Shaping a nanobody against a DUF5753 domain-containing protein

A tryptophan on a beta strand offers its broad ring to any approaching binder. It belongs to our target, a DUF5753 domain-containing protein, at a site built from strands and neighbouring loops.

The target sequence: MNTWATWTTQGVLAGHGGVRTVEVGVITGDLTLHTMWIDGEARLTVQYSGALDWFTVEGSPVPAADEATAREVHQRMVEAVKTGGGATAPAQG

The starting nanobody: QLQLVESGGGLVQAGGSMRLSCAASRNLLLFYVGWHRQAPGKQRELVAKILAGSTEYADSVKGRFTISRDNTKNTVYLQMNSLKVEDTAVYYCAATDIPTGEEYWGQGTQVTVSS

Backbone model:
């Protein structure tokens, strides 16, 4: 198994217009973001905070050559969610 | 909170093929999934594992077994080719929730390879 890393940020209050997901369209409200870095990619998922199901952020996965880049992608996604407006996965950071 | 159900086991002749399925009660996007097996009198061993698109195999099955997933069906598969008598075992599906570390196991399915 290749090296991998994850980051989770809870309690992200989505801005007006929310976050676009592959499975259920736009979601908003109190969201939890998870990013997994594996195989040179950052995979971005989001859930309603406290729920069981996770959804794929539109534009995920994104290229990330190293762990530090993927961590920056995670932080940019947190900020994009706070902005809202149908946020999608940020370009590599 | 996650249920796993294995299917597809049975009797097969040596040299044959078989596909096992592990159906999950919800999506496996943030799960680390593995197939394990336990032969009579032996310790349970990891056979194959998958996380996202990354896979890993026990040396004894490399080139013969393939783990894969179909996220639209919440199902993980183990394709077993060129089966040998020593592959006879109960095969278990196991999934670990990455955010919490919580581990879930299926009931197992018997694979019997006859010579």
């Amino acid at each position: 198994m290749n090296t991998w890393a994850t980051w989770t940020t809870q309690g992200v209050l989505a801005g007006h217009g929310g976050v676009r997901t592959v499975e259920v369209g736009v979601i908003t409200g109190d969201l939890t973001l998870h990013t997994m870095w594996i195989d040179g990619e950052a995979r971005l998922t989001v859930q309603y905070s406290g729920a069981l199901d996770w959804f794929t952020v539109e534009g995920s996965p994104v290229p990330a050559a190293d762990e530090a880049t993927a961590r920056e992608v995670h932080q940019r996604m947190v900020e994009a969610v706070k902005t809202g407006g149908g946020a999608t996965a940020p370009a590599q950071g | 909170q996650l249920q796993l159900v294995e299917s597809g086991g049975g009797l097969v002749q040596a040299g044959g093929s078989m596909r096992l399925s592990c159906a999950a009660s919800r999506n496996l996007l943030l799960f680390y999934v593995g197939w394990h097996r336990q032969a009579p009198g032996k310790q349970r061993e990891l056979v194959a594992k998958i996380l996202a698109g990354s896979t890993e195999y026990a040396d004894s099955v490399k080139g013969r077994f393939t783990i894969s997933r179909d996220n639209t069906k919440n199902t993980v598969y183990l394709q077993m080719n060129s089966l040998k008598v020593e592959d006879t075992a109960v095969y278990y599906c196991a999934a670990t929730d990455i955010p919490t570390g919580e581990e879930y196991w299926g009931q197992g399915t018997q694979v019997t390879v006859s010579s």

Every structure and outcome here is a computer prediction, and none is measured.

That tryptophan is target W54. The binder's CDR1 loop meets it through N27 and L30, and CDR3 through P99, while CDR2 lies across target M1, W4, M36, I38 and R43. Each mutant is compared with the baseline, the best design so far.

Binder P99 rests against target W54, so what happens when P99Y offers an aromatic ring? Predicted binding is sharply reduced, and the model cannot place the binder reliably. Perhaps this design needs proline's stiffness, but there are no contacts to check that against.

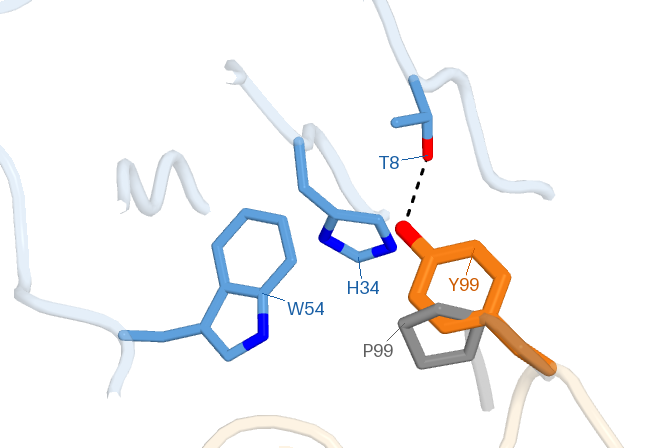
P99Y near target T8, H34 and W54, with the old side chain gray, the new one orange and target residues blue. Each close-up shows one of several predicted models, with close polar atoms joined by dashes; only those that persist from model to model count as bonds in the text.

In CDR2, binder A52 touches target R43. Does enlarging it with A52Y help? The mutant scores below the baseline. Tyrosine reaches target M36 as well as R43, while binder I98 trades target W4 for M36. That rearrangement may cost more than the added packing returns.

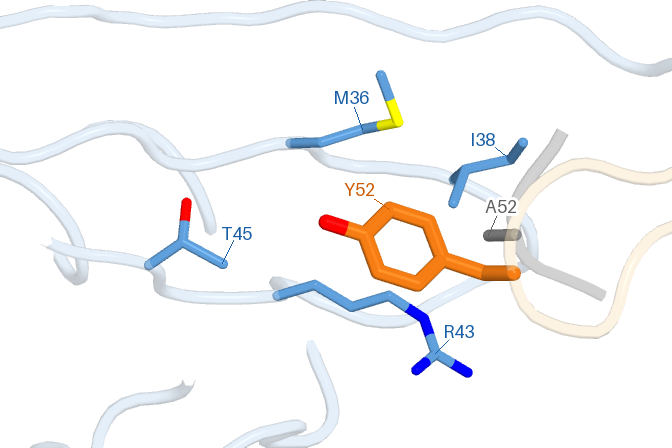
A52Y beside target M36, I38, R43 and T45.

What about L29F, where the binder's leucine only grazes target E23, W54 and T56? This is predicted to be very harmful, and no dependable arrangement emerges. The rigid ring may be too bulky here.

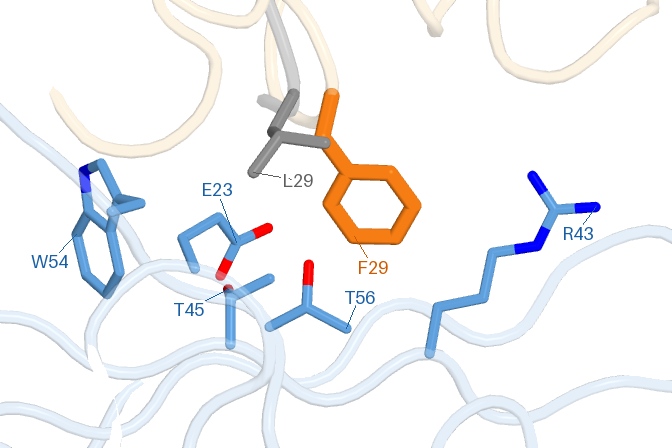
L29F near target E23, T45, W54 and T56.

Next door, binder L30 nestles against target H34 and W54. How does L30Y fare between those rings? By the model, it is far less likely to bind, with no settled position on the target. Tyrosine may be too long or too polar for leucine's place.

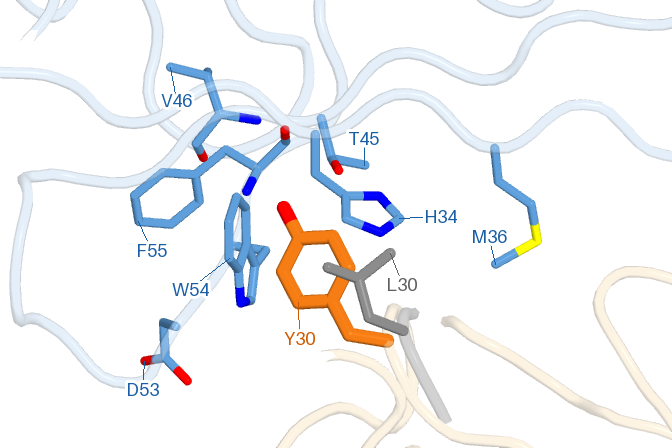
L30Y, overlaid on the baseline pose, near target H34, M36 and W54.

Suppose we combine L29V, L30W and S54M, replacing both of those leucines and a CDR2 serine that touches target I38. What follows? The mutant scores far below the baseline and has no trustworthy pose. Tryptophan's bulk is a suspect, but the three changes cannot be separated here.

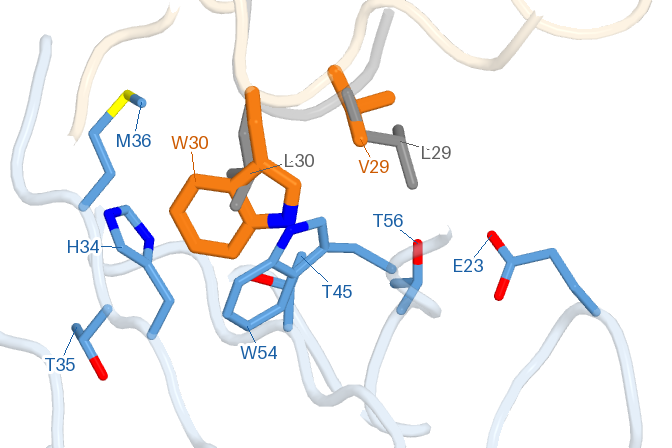
L30W and L29V, overlaid on the baseline pose, near target E23, H34 and W54.

And L29V alone, shortening the leucine that skims target E23, W54 and T56? Predicted binding is reduced. Valine meets target T45 and W54, and polar contacts appear elsewhere, though binder I98 again exchanges target W4 for M36. These contacts do not clearly explain the decline.

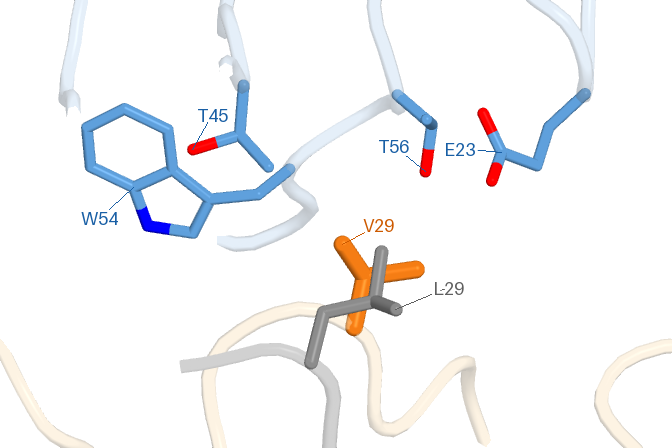
L29V among target E23, T45, W54 and T56.

Binder N27 hydrogen-bonds to the backbone of target W54. Can serine do that job in N27S? The model finds the change very harmful and gives no reliable complex. Serine is shorter than asparagine and probably cannot make the same bond.

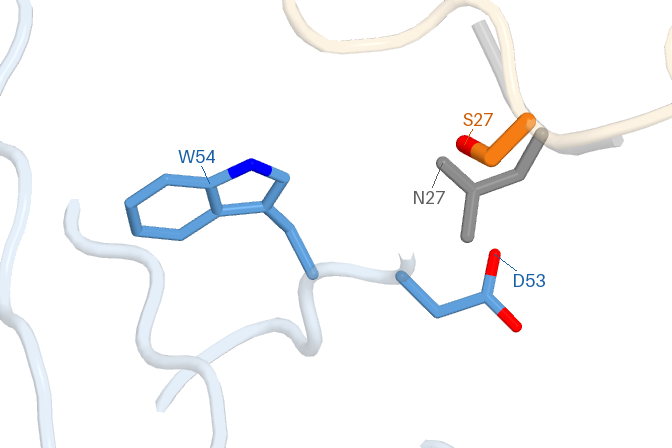
N27S, overlaid on the baseline pose, beside target D53 and W54.

Still on the starting design, CDR2's G53 brushes target D39 and R43. What does G53E do near those opposite charges? Predicted binding is improved, and this becomes the baseline. Glutamate forms a salt bridge with R43, and binder S54 gains a hydrogen bond to D39, plausibly anchoring the loop.

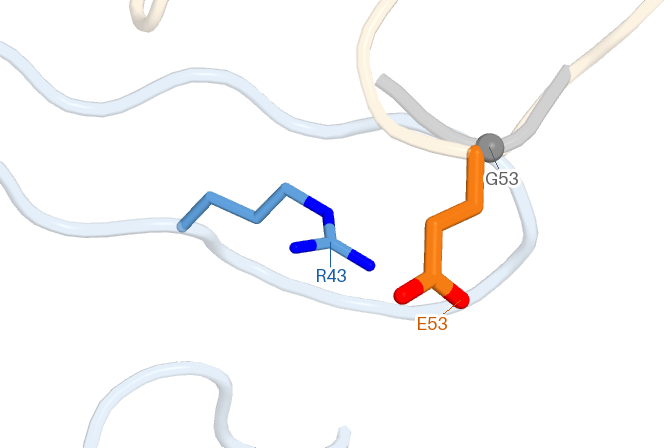
G53E beside target R43.

Binder P99 now makes only glancing contact with target H34 and W54. What do you expect from P99Y here? It scores above the baseline and is kept. Tyrosine lies against target T8 and W54 and hydrogen-bonds to Q10. Only E53 distinguishes this from the first mutant, so a better anchored CDR2 may let CDR3 use the ring.

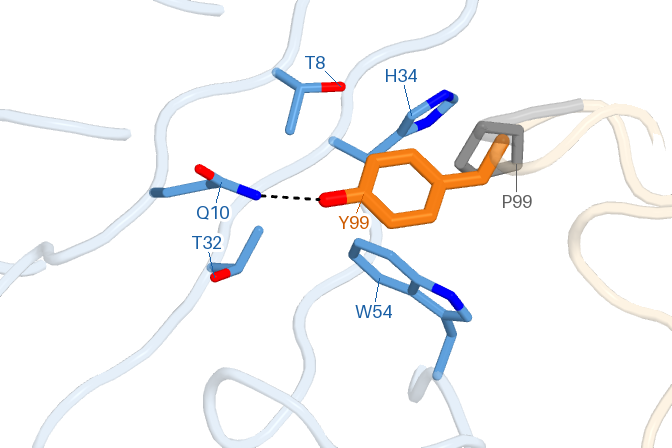
P99Y among target T8, Q10, H34 and W54.

In this baseline, binder L29 touches target F55, binder Y32 in CDR1 has no steady partner, and binder A52 meets target R43. How do L29I, Y32L and A52Y do together? The set is predicted to be helpful, and all three carry forward. I29 contacts target E23, L32 reaches target M1, and Y52 spans target M36 and R43. Binder R26 also gains a salt bridge to target D53. This comparison cannot apportion the credit.

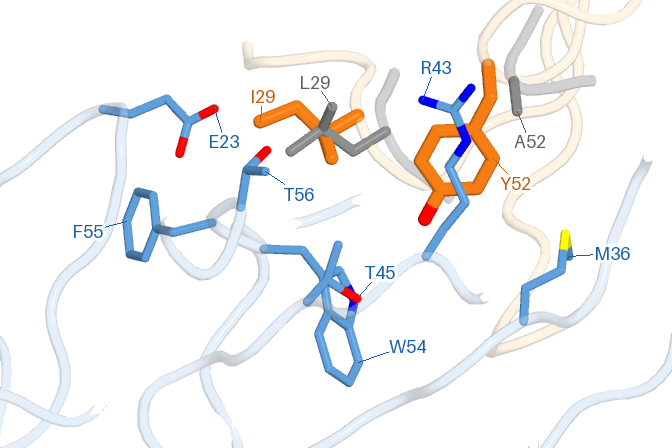
L29I and A52Y with target E23, M36, R43 and F55.

Binder Y52 now leans on target M36 and R43. What if Y52E puts a negative charge beside that arginine? Predicted binding falls steeply, although glutamate keeps both partners and makes the salt bridge. With binder E53 adjacent, a second acid may be redundant, and it is probably a poor neighbour for methionine.

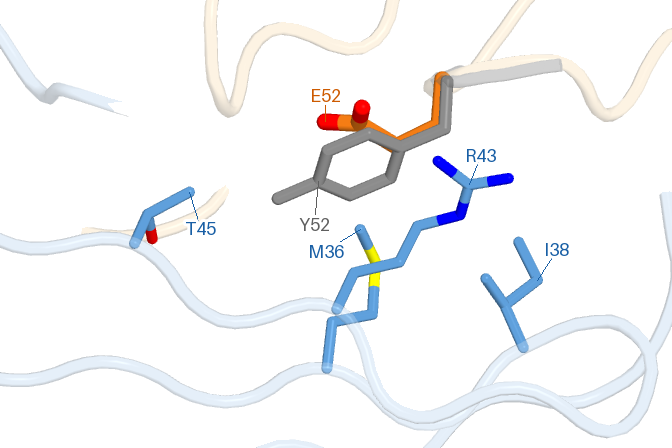
Y52E beside target M36, I38, R43 and T45.

CDR2's L51 sits among target M1, W4, M36 and I38. Does moving its branch point with L51I matter? The mutant is more likely to bind, by the model, and becomes the baseline. Isoleucine gives up I38, but binder Y52 reaches target T45 and binder I98 regains target W4, lost with the last accepted changes. The new shape may help its neighbours settle.

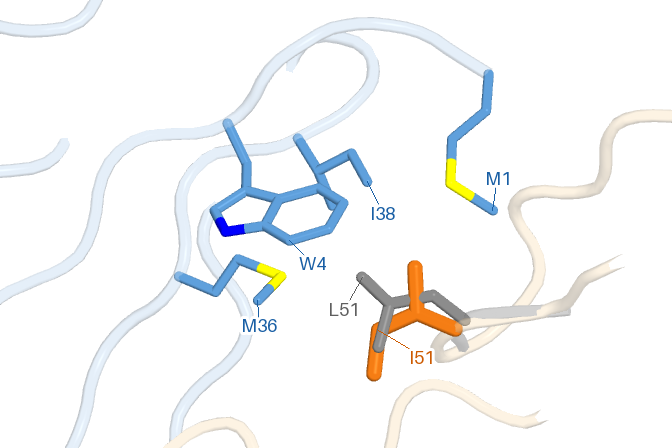
L51I among target M1, W4, M36 and I38.

What happens if Y52A restores the original alanine, removing a ring that covers target M36, R43 and T45? It scores below the baseline. Alanine retains only R43, while binder L32 loses target M1 and binder I98 loses target W4. Tyrosine's wider reach therefore seems useful in this setting, though it was a liability in the starting design.

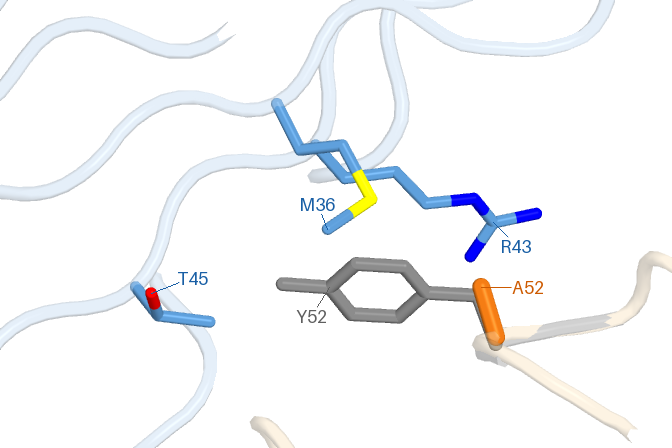
Y52A beside target M36, R43 and T45.

Binder E53 by now only skirts target R43. How does the shorter acid of E53D compare? Predicted binding is essentially unchanged, so glutamate stays. Aspartate forms a salt bridge with R43, yet either acid appears to serve.

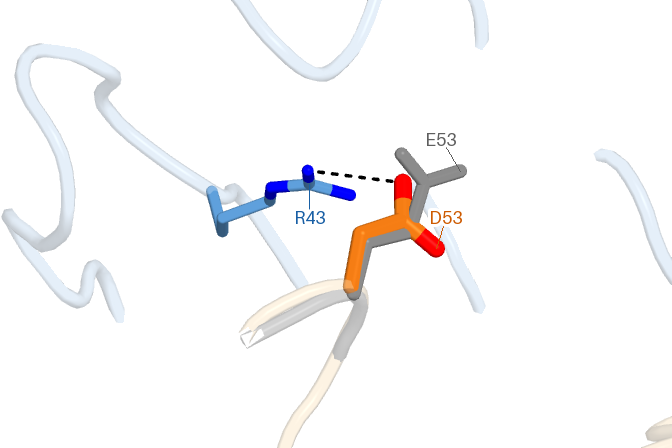
E53D beside target R43.

Could leucine, through Y52L, take over tyrosine's contacts with target M36, R43 and T45? The mutant scores far below the baseline. Leucine keeps M36 and R43 and adds a backbone hydrogen bond to the latter, but T45 is lost, and binder L32, I51 and I98 each shed a contact. The flat ring may support the surrounding packing in a way that a branched chain cannot.

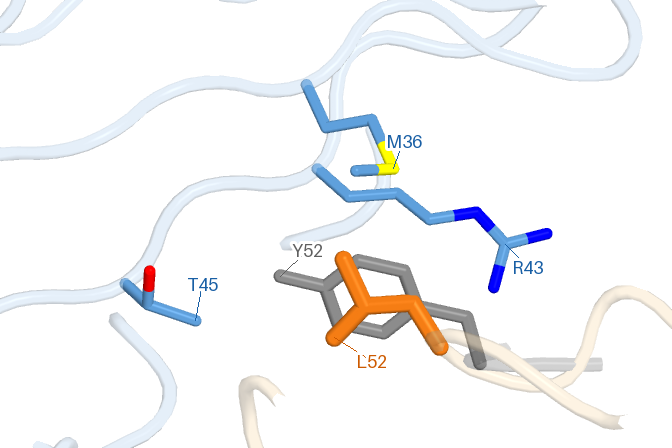
Y52L beside target M36, R43 and T45.

Binder L30 still presses against target H34 and W54. Would the compact ring of L30H suit them? Predicted binding is greatly reduced, with no convincing pose. Since tyrosine also fares badly here, the spot probably prefers a nonpolar, aliphatic side chain.

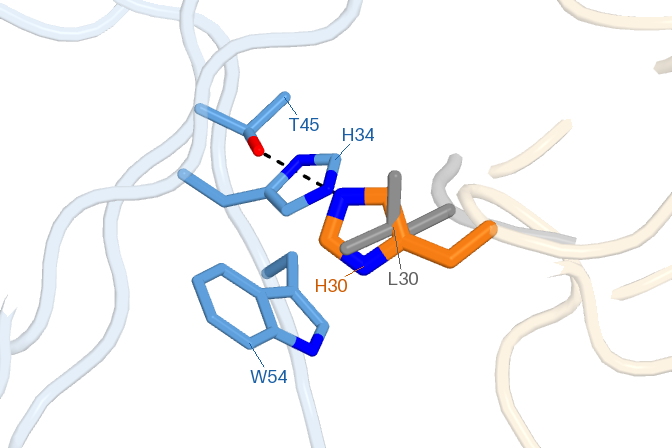
L30H, overlaid on the baseline pose, near target H34, T45 and W54.

The best design therefore carries L29I, Y32L, L51I, A52Y, G53E and P99Y. Its predicted binding is far better than the start's, and its interface is modelled with confidence.

Its sequence: QLQLVESGGGLVQAGGSMRLSCAASRNLILFLVGWHRQAPGKQRELVAKIIYESTEYADSVKGRFTISRDNTKNTVYLQMNSLKVEDTAVYYCAATDIYTGEEYWGQGTQVTVSS

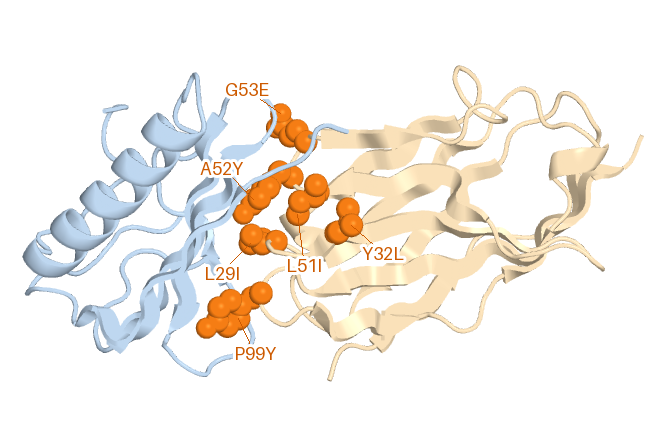
The whole final complex, with the target pale blue, the binder pale orange and side chains that differ from the start as orange spheres.

So what does this target want? Around target W54, the predictions favor binder N27 for its hydrogen bond to the backbone and binder L30 for its fit against that ring and target H34. Once binder E53 is present, they also favor tyrosine at 99, which packs against W54 and bonds to target Q10.

Across target M1, W4 and M36, they favor hydrophobic packing, with isoleucine preferred to leucine at binder position 51 and contacts from binder L32 and I98 alongside. Near target R43, they favor an acid at binder position 53 and, with the other changes in place, tyrosine at 52.

In the binder, the predictions argue against serine at 27, phenylalanine or valine at 29, rings at 30, and glutamate or leucine at 52. They also warn against judging a change by its new contacts alone, since the same side chain can lower predicted binding in one design and raise it in another.